# Side-chain edits to an antibody Fv against a Methanosarcina Rieske domain

The target, a Rieske domain-containing protein from Methanosarcina: MVGKMSSEKVPEKGSNPDFEPPWFYAADENSLKEGKLLHVEPGGRNVLLLKTEGEIHAFTNICPHARCPMDRGRLEEFTLTCLCHGRRFDVRTGECLNDSLQLKRYKWKLEGGKIGVKIE

The starting Fv: VH: EVQLVQSGAEVKKPGESLKISCKGSGYTSTNPLIGWVRQMPGKGLEWMGLINIKYSWTEYSPSFQGQVTISADKSITTAYLQWSSLKASDTAMYYCARPVSPHGRGLDSWGQGTLVTVSS VL: DIVMTQTPLSSPVTLGQPASISCRSSQSLDDDFDGASLSWLQQRPGQPPRLLIYEASVRHSGVPDRFSGSGAGTDFTLKISRVEAEDVGVYYCMQTLQFPRTFGGGTKVEIK

This is the structural model for those sequences.
């Protein structure tokens, strides 16, 4: 039987590289549950993955205020709070609600049950 | 350049309500924060709280929680400070100010002030 | 709340002489940006406050170079190298590290 190999090299779960630069593997989709904050290091970059209201978001894991780890924060619906000094961010935009700060956002995609993050 | 213009001076009696305003201009679409500062006659500056106009999100200093209401009208980029029942001890100068940029973390734009006098 | 303590309460200074204002915080204001979350404000008589210094030592745009800020951790200083008549007023330190933002009690600079 002639194989139905994808010319796109779409990775299968758990066995092949799923992503090529500028995309890097970050996590399996099923490891990211509603309300979970997950620190990952795609391409050596400190990235926070989270899921809220059924939507995945990817940000820097470094709070722009004082560089505290964002994965140690609190997520309440669309508000992510850095617990070091209380800066609060809207996860839909990365905008800080109570200071003049921006939480860097990353593009992401799903392929074969895996989350890839774009690092440029 | 952001400019903050406050409503005019008020002379009120105890028990009356009052709503003073701070209208911003020159904002970009990002980070429209307005803070409120009280200065009692002959005294220093006191941080009252802030509002993020875009999100109508407020944060109060503990000593002012429940004592005043901070609100906004996003359509005219205006923040408000409101009392339901004034006291003689509310006699003060009230400033609005813009808390800006992560590394500028000071208040770089100030309104001209609104003098509120509450007397029998 | 972070308590900010300023000294002196009043600083009478001969015109053309230096002035030095101290601010102490109840906990470190250091941040990871090679500075501290400490600002200095000036309030001239009858005027709103204005920003002089941010990040402990960075002059805000338009502030004369006779104003300088220094310090780290819990101890900060504002210096005026040569006091001019327009420098009369009250000076406040303010921390912006955590909520609520808090001010020092103020230092009045006046010409004697």
């Amino acid at each position: 039987m002639v194989g139905k190999m994808s010319s796109e090299k779409v990775p299968e779960k758990g066995s092949n590289p799923d992503f090529e630069p500028p995309w890097f593997y970050a996590a399996d989709e099923n490891s990211l549950k509603e309300g979970k904050l997950l620190h990952v290091e795609p391409g050596g970059r400190n990235v926070l993955l989270l899921k809220t209201e059924g939507e995945i978001h990817a940000f820097t894991n470094i709070c722009p205020h004082a560089r505290c780890p964002m994965d140690r924060g609190r997520l309440e619906e669309f508000t992510l709070t850095c617990l070091c000094h209380g800066r609060r961010f809207d996860v839909r935009t990365g905008e800080c609600l109570n200071d003049s700060l921006q939480l860097k956002r990353y593009k992401w995609k799903l392929e074969g049950g895996k989350i890839g993050v774009k690092i440029e | 350049e952001v400019q903050l213009v406050q409503s005019g001076a008020e002379v009120k009696k105890p028990g009356e309500s009052l709503k003073i305003s701070c209208k911003g201009s020159g904002y970009t679409s990002t980070n429209p924060l307005i803070g409120w500062v009280r200065q009692m006659p002959g005294k220093g500056l006191e941080w009252m709280g802030l509002i993020n106009i875009k999100y109508s999100w407020t944060e109060y200093s503990p000593s002012f929680q429940g004592q005043v209401t901070i609100s906004a009208d996003k359509s005219i980029t205006t923040a408000y400070l409101q009392w339901s029942s004034l006291k003689a001890s509310d006699t003060a100068m009230y400033y609005c100010a813009r808390p800006v940029s992560p590394h500028g973390r000071g208040l770089d734009s100030w309104g001209q002030g609104t003098l509120v006098t509450v007397s029998s | 709340d972070i308590v900010m303590t300023q000294t002196p309460l009043s600083s009478p200074v001969t015109l053309g002489q230096p002035a030095s204002i101290s601010c102490r915080s109840s906990q470190s204001l250091d941040d990871d940006f090679d500075g501290a979350s400490l600002s200095w404000l000036q309030q001239r008589p009858g005027q709103p406050p204005r920003l002089l210094i941010y990040e402990a030592s960075v002059r805000h745009s338009g502030v004369p170079d006779r104003f300088s800020g220094s310090g780290a951790g819990t101890d900060f200083t504002l210096k005026i190298s040569r006091v001019e008549a327009e420098d009369v007023g009250v000076y406040y330190c303010m921390q912006t590290l955590q909520f609520p933002r808090t001010f020092g009690g103020g230092t009045k600079v006046e010409i004697k």

The site combined a loop from Ile62 to Arg67, His85 with the strand residues Gly86, Arg87, Arg88 and Asp90, and a loop from Thr93 to Leu101. Target residues carry no prefix here, while H: and L: mark the binder's heavy and light chains, each numbered sequentially rather than by an antibody scheme.

Nothing was measured: all structures and binding effects were predicted by computation. Each variant was built on and compared with the baseline, meaning the best design up to that point.

## The heavy chain along Asp90 to Asp99

The first variant, with H: tyrosine 55 to histidine and H: arginine 105 to tryptophan, was predicted to bind comparably to the baseline, which was kept. H:Tyr55 had lain against Asp90, Glu95 and Leu97 and hydrogen-bonded to Thr93 and Glu95, whereas H:Arg105 had no stable contact. Neither replacement could be placed reliably, so the tolerance went unexplained.

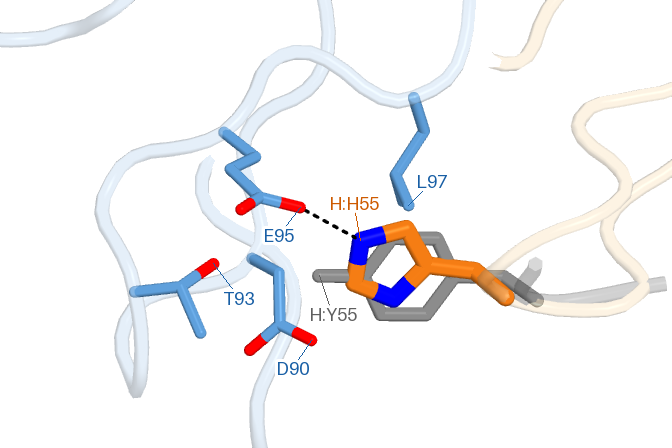
H: tyrosine 55 (gray) to histidine (orange), with the target's Asp90, Thr93, Glu95 and Leu97 in blue. Dashes in these pictures mark polar contacts in a single prediction; a bond that most other predictions lack is treated as absent in the text.

Introducing H: tyrosine 55 to asparagine with H: arginine 105 to lysine compromised the predicted affinity. The new geometry was uncertain, but asparagine may have been too small to replace the ring's packing.

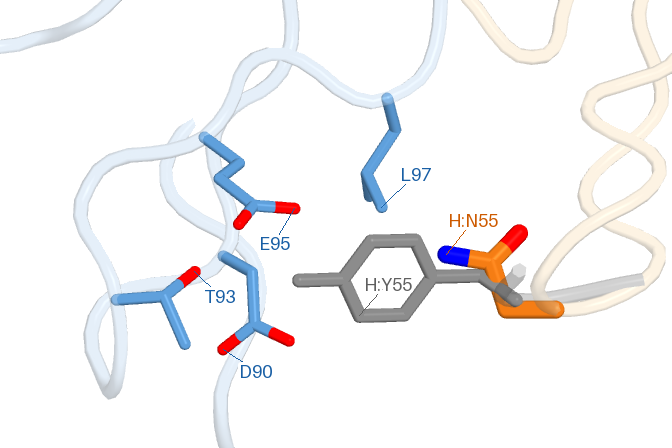
H: tyrosine 55 to asparagine, beside Asp90, Thr93, Glu95 and Leu97.

For H: leucine 33 to tyrosine with H: tyrosine 55 to phenylalanine, the computed verdict was detrimental. H:Leu33 had rested on Asn98 and Asp99. Crowding there or losing the hydroxyl of H:Tyr55 could have been responsible, though no dependable structure emerged.

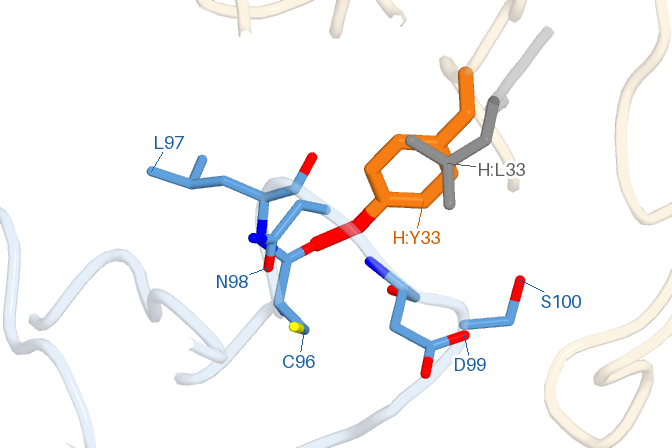
H: leucine 33 to tyrosine, beside Cys96 to Ser100.

With H: asparagine 52 to phenylalanine and H: arginine 105 to threonine, the target was expected to be held more weakly. H:Asn52 had hydrogen-bonded to the Leu97 backbone. Both new residues were poorly defined, but a phenylalanine side chain cannot supply that bond.

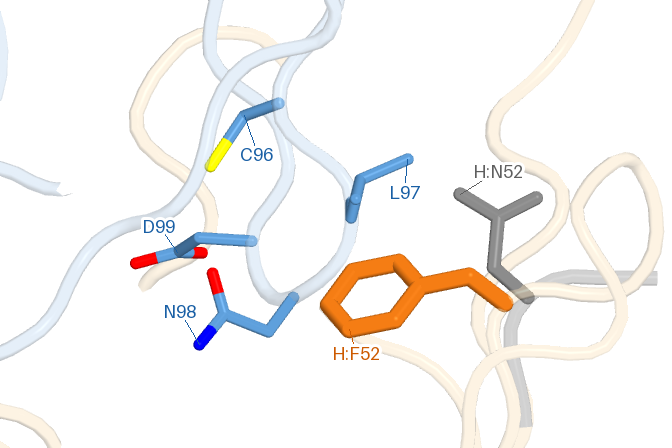
H: asparagine 52 to phenylalanine, overlaid on the baseline's pose beside Cys96 to Asp99.

When H: tyrosine 55 to valine and H: glutamate 59 to serine were applied, predicted binding went down. Valine lacks both ring and hydroxyl, and serine may have fallen short of Asn98, the hydrogen-bond partner of H:Glu59. The model was too uncertain to confirm either idea, and the starting design remained the baseline.

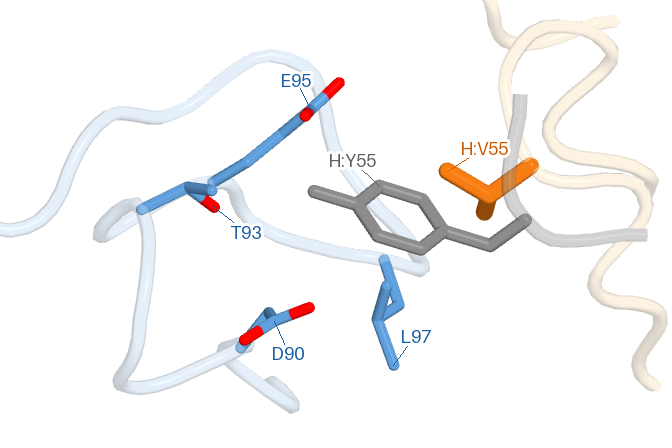
H: tyrosine 55 to valine, beside Asp90, Thr93, Glu95 and Leu97.

## CDR-L3 and CDR-H3

The variant with H: proline 99 to tyrosine and L: phenylalanine 99 to threonine was predicted to roughly match the baseline and was not kept. L:Thr99 gave up the packing against Arg87 and Asn98, and H:Tyr55 stopped packing against Glu95. Meanwhile H:Tyr99 made a backbone hydrogen bond to Ser100 where proline had shown no stable contact, so gain and loss may have cancelled.

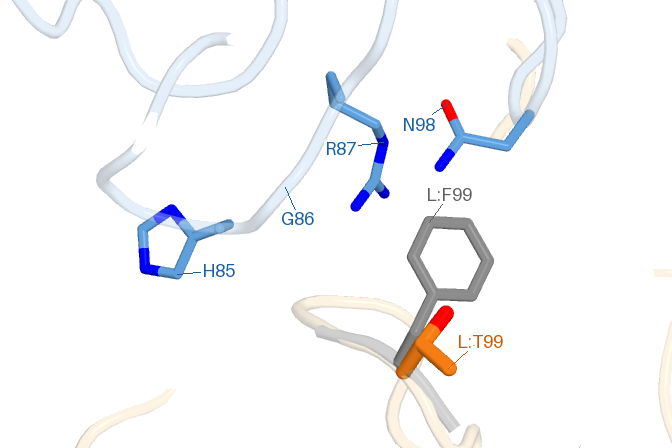
L: phenylalanine 99 to threonine, beside His85, Gly86, Arg87 and Asn98.

Introducing H: arginine 105 to methionine with L: leucine 97 to isoleucine conserved the modelled affinity, and the baseline stood. H:Met105, like the arginine, did not engage the target. L:Ile97 kept the backbone hydrogen bonds to His65 and Arg87 and the packing against His65 and His85, as a similarly sized hydrophobic residue might.

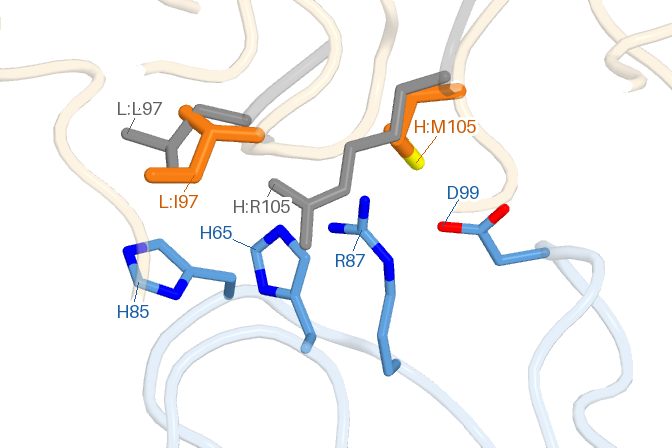
L: leucine 97 to isoleucine and H: arginine 105 to methionine, with His65, His85, Arg87 and Asp99.

## Around Arg88 and Asn98

For H: tryptophan 57 to tyrosine with H: proline 102 to alanine, the computed verdict was beneficial, and both edits entered the baseline. H:Tyr57 preserved the packing against Arg88, Leu97 and Asn98 and added a hydrogen bond to Arg88, while H:Asn52 gained packing against Leu97. H:Ala102 only grazed Ser100, as proline had, and now Leu101. A tyrosine hydroxyl can accept a hydrogen bond from arginine, which offered a plausible explanation, but neither edit was tested alone.

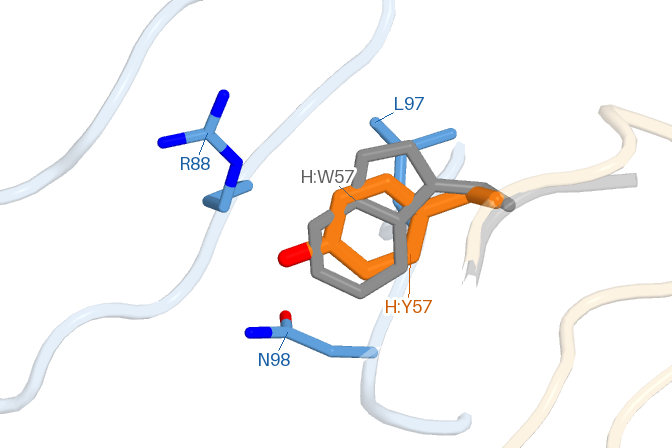
H: tryptophan 57 to tyrosine, beside Arg88, Leu97 and Asn98.

With H: leucine 50 to tyrosine and L: threonine 96 to tryptophan, the predicted hold on the target weakened, and the pair was dropped. Both positions kept their contacts and added hydrogen bonds, H:Tyr50 to the Asn98 backbone and L:Trp96 to Asp99. Elsewhere, L:Asp32 gained a salt bridge to Arg67 and L:Arg101 a bond to the Asn98 backbone, but H:Tyr55 lost its Glu95 packing and H:Pro99 lost a backbone bond to Ser100 present in this baseline. The added bulk may have strained the fit despite the new bonds.

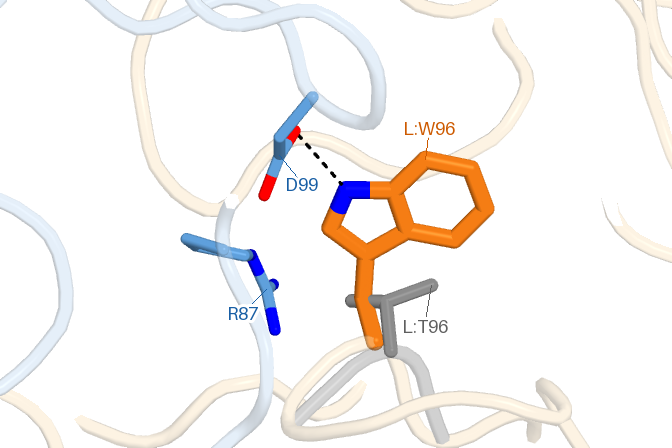
L: threonine 96 to tryptophan, beside Arg87 and Asp99.

When H: leucine 50 to histidine and H: tyrosine 57 to asparagine were applied, predicted binding fell steeply. Both old side chains had leaned on Asn98, with H:Tyr57 also covering Arg88 and Leu97. Their polar replacements had no reliable placement, so lost packing was only a likely explanation.

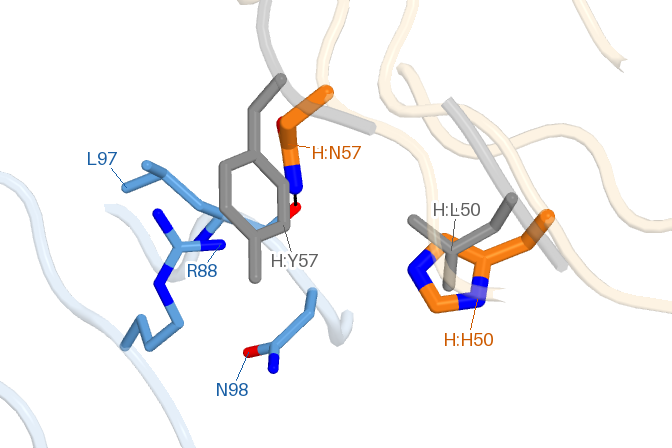
H: tyrosine 57 to asparagine and H: leucine 50 to histidine, with Arg88, Leu97 and Asn98.

## CDR-H1 beside Asp99 and Ser100

The variant with H: leucine 33 to tyrosine and L: serine 37 to arginine was predicted to be far weaker than the baseline. Here H:Leu33 had sat against Asp99 and Ser100, and L:Ser37 had just brushed His65. Neither larger residue settled clearly. Both variants containing H:Tyr33 fared poorly, suggesting limited room, although each carried another edit.

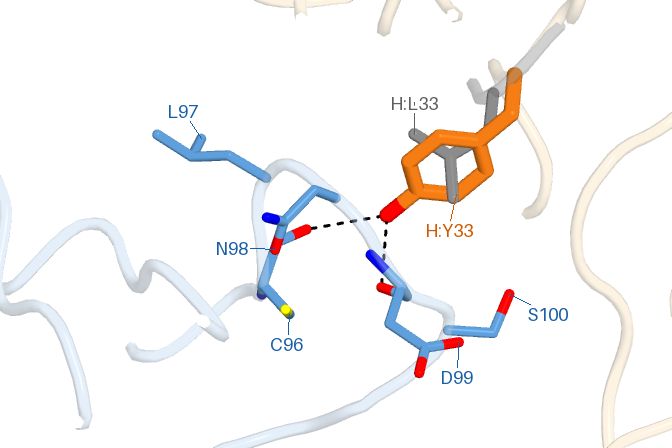
H: leucine 33 to tyrosine, with Cys96, Leu97, Asn98, Asp99 and Ser100.

Introducing H: leucine 33 to aspartate with H: serine 101 to proline severely compromised the predicted affinity, so the baseline again stood. Both original residues had faced Asp99 and Ser100, the serine only lightly. The resulting structure was uncertain, but aspartate could have repelled Asp99, and proline could have distorted CDR-H3.

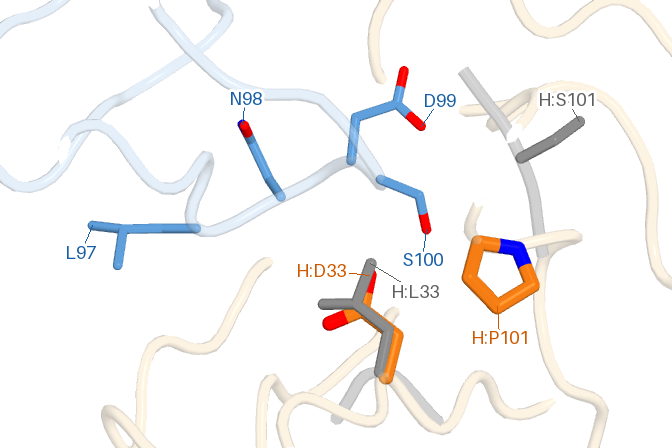
H: leucine 33 to aspartate and H: serine 101 to proline, overlaid on the baseline's pose beside Leu97 to Ser100.

## The loops at His65 and Ser100

For H: alanine 102 to glycine with L: aspartate 31 to asparagine, the computed verdict was beneficial, and this became the baseline. L:Asp31 had only skimmed His65, whereas L:Asn31 packed against Ala66. H:Gly102 stayed in slight contact with Ser100 but left Leu101, and H:Pro99 lost its backbone bond to Ser100. A neutral amide may have been easier to bury than a charge, though the glycine's flexibility could also have mattered.

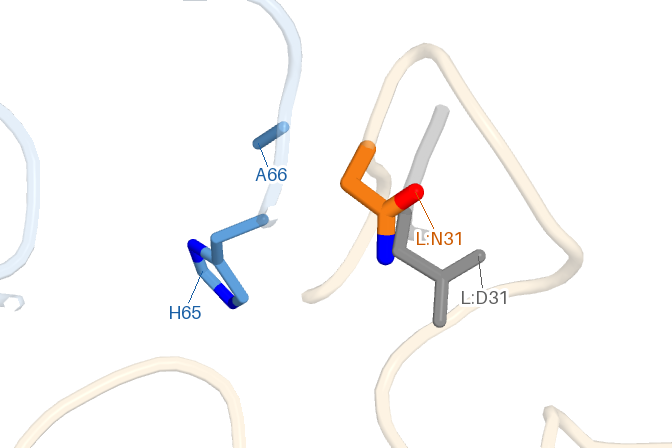
L: aspartate 31 to asparagine, beside His65 and Ala66.

With H: histidine 103 to asparagine and L: threonine 96 to phenylalanine, the target was expected to be held about as tightly, and neither edit was kept. H:Asn103 exchanged a glancing contact with Ser100 for packing against Leu101. L:Phe96 retained the hydrogen bond to Arg87, which came from the binder's backbone and survived every side chain tried there.

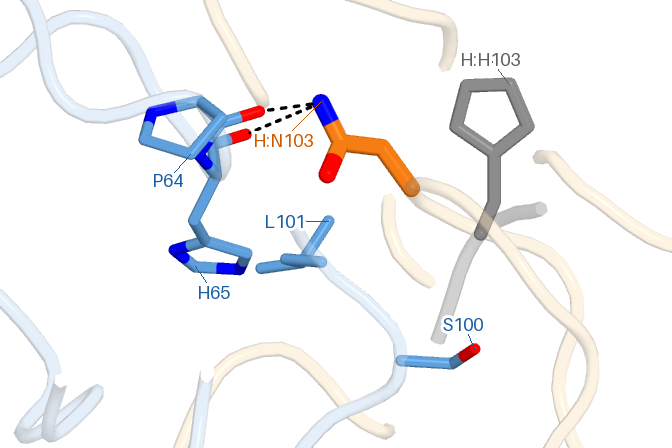
H: histidine 103 to asparagine, with Pro64, His65, Ser100 and Leu101.

## From His65 and His85 across to Glu95

When L: glutamine 98 to glutamate and L: phenylalanine 99 to leucine were applied, predicted binding went up, and both were carried forward. L:Glu98 lay against His85 just as glutamine had. L:Phe99 had by now only a marginal contact with His85, whereas L:Leu99 packed against Arg87, and L:Arg101 gained a hydrogen bond to the Asn98 backbone. Either that packing or extra negative charge near a basic patch could have helped.

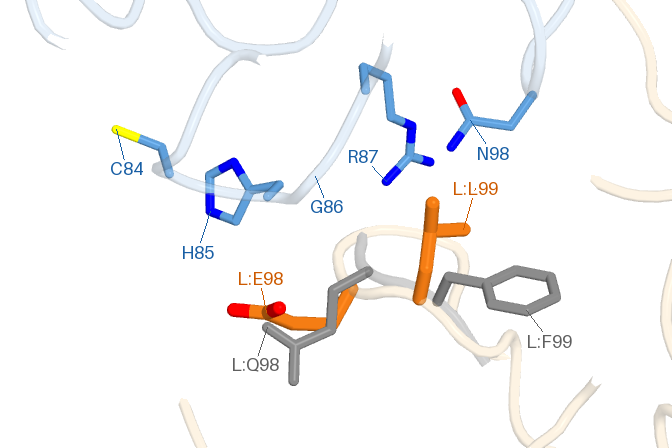
L: phenylalanine 99 to leucine and L: glutamine 98 to glutamate, with Cys84 to Arg87 and Asn98.

The variant with L: serine 37 to aspartate and L: leucine 99 to phenylalanine was predicted to be stronger than the baseline and replaced it. L:Asp37 hydrogen-bonded to His65, where serine had made no lasting contact, and the restored L:Phe99 reached Asn98 as well as Arg87. H:Gly102 gained a backbone-to-backbone bond with Ser100, while Asn98 lost its packing with H:Glu59 and its bond to L:Arg101. A carboxylate is a natural partner for histidine, but its contribution could not be separated from the ring's.

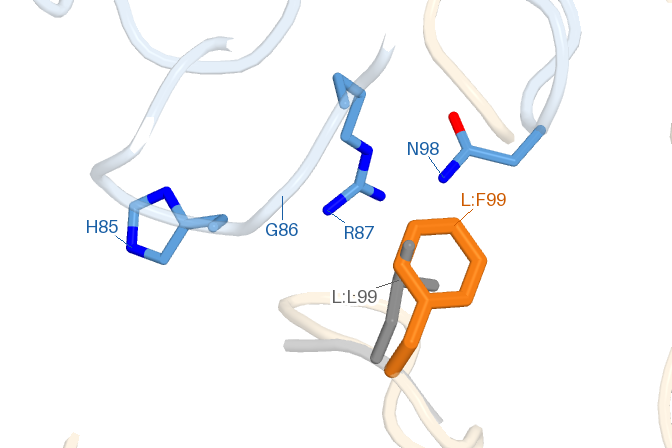
L: leucine 99 to phenylalanine, beside His85, Gly86, Arg87 and Asn98.

Introducing H: tyrosine 55 to tryptophan with L: leucine 97 to phenylalanine greatly reduced the predicted affinity, and the variant was rejected. H:Trp55 still bonded to Glu95 but no longer packed against it, and it touched Thr93 without the former hydrogen bond. L:Phe97 kept the His85 and Arg87 contacts and added packing and a backbone bond to His65, while L:Asn31 lost a bond to the His65 backbone. Either larger side chain may have disturbed the polar contacts around it.

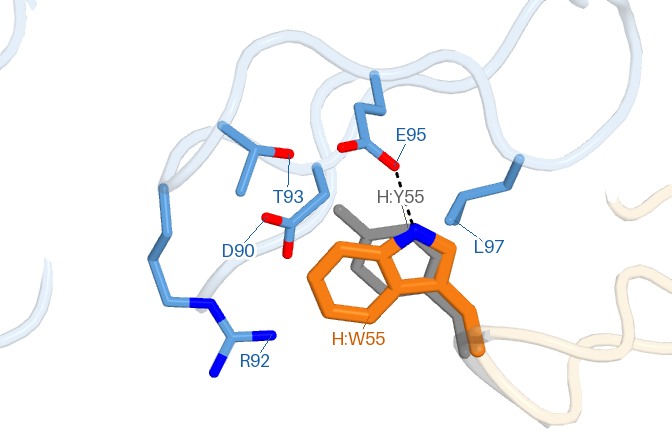
H: tyrosine 55 to tryptophan, beside Asp90, Arg92, Thr93, Glu95 and Leu97.

## The whole interface

The best design overall: VH: EVQLVQSGAEVKKPGESLKISCKGSGYTSTNPLIGWVRQMPGKGLEWMGLINIKYSYTEYSPSFQGQVTISADKSITTAYLQWSSLKASDTAMYYCARPVSGHGRGLDSWGQGTLVTVSS VL: DIVMTQTPLSSPVTLGQPASISCRSSQSLDNDFDGADLSWLQQRPGQPPRLLIYEASVRHSGVPDRFSGSGAGTDFTLKISRVEAEDVGVYYCMQTLEFPRTFGGGTKVEIK

It differed from the start at H:Tyr57, H:Gly102, L:Asn31, L:Asp37 and L:Glu98. Its predicted binding was far better, and its interface was modelled with confidence.

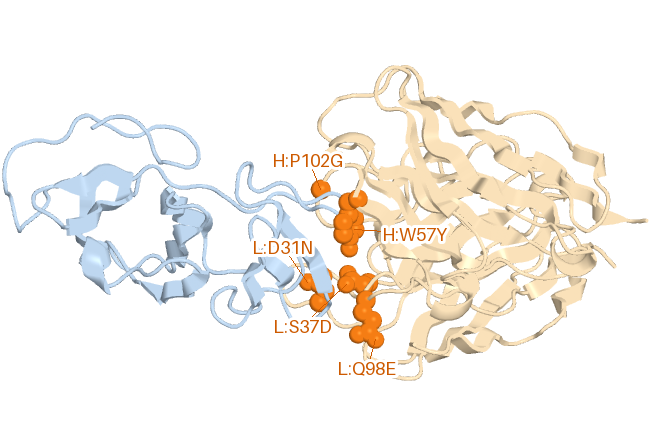
The final complex, with the target pale blue, the binder pale orange and the side chains that differ from the start as orange spheres.

On the heavy chain, the predictions favored rings that both packed and hydrogen-bonded: H:Tyr55 at Thr93 and Glu95, and H:Tyr57 at Arg88. They also favored keeping the aliphatic H:Leu33 and H:Leu50 against Asn98, with polar partners around them: H:Asn52 for the Leu97 backbone, H:Glu59 for Asn98 and the untested H:Lys54 for Glu95. The small H:Gly102 met Ser100 backbone to backbone.

On the light chain, the favored design offered His65 an amide and a carboxylate, L:Asn31 and L:Asp37, while L:Asp32 met Arg67 and L:Phe33 covered that loop. L:Thr96 and L:Leu97 held Arg87 through their backbones, L:Leu97 and L:Glu98 lay against His85, the hydrophobic L:Phe99 covered Arg87 and Asn98, and L:Arg101 paired with Asp99.

Since every edit came paired, the cautions remained tentative. The predictions leaned against tyrosine or aspartate at H:33, tyrosine or histidine at H:50, phenylalanine at H:52, asparagine at H:57, arginine at L:37 and phenylalanine at L:97. At H:55, every replacement tried except histidine came with weaker predicted binding.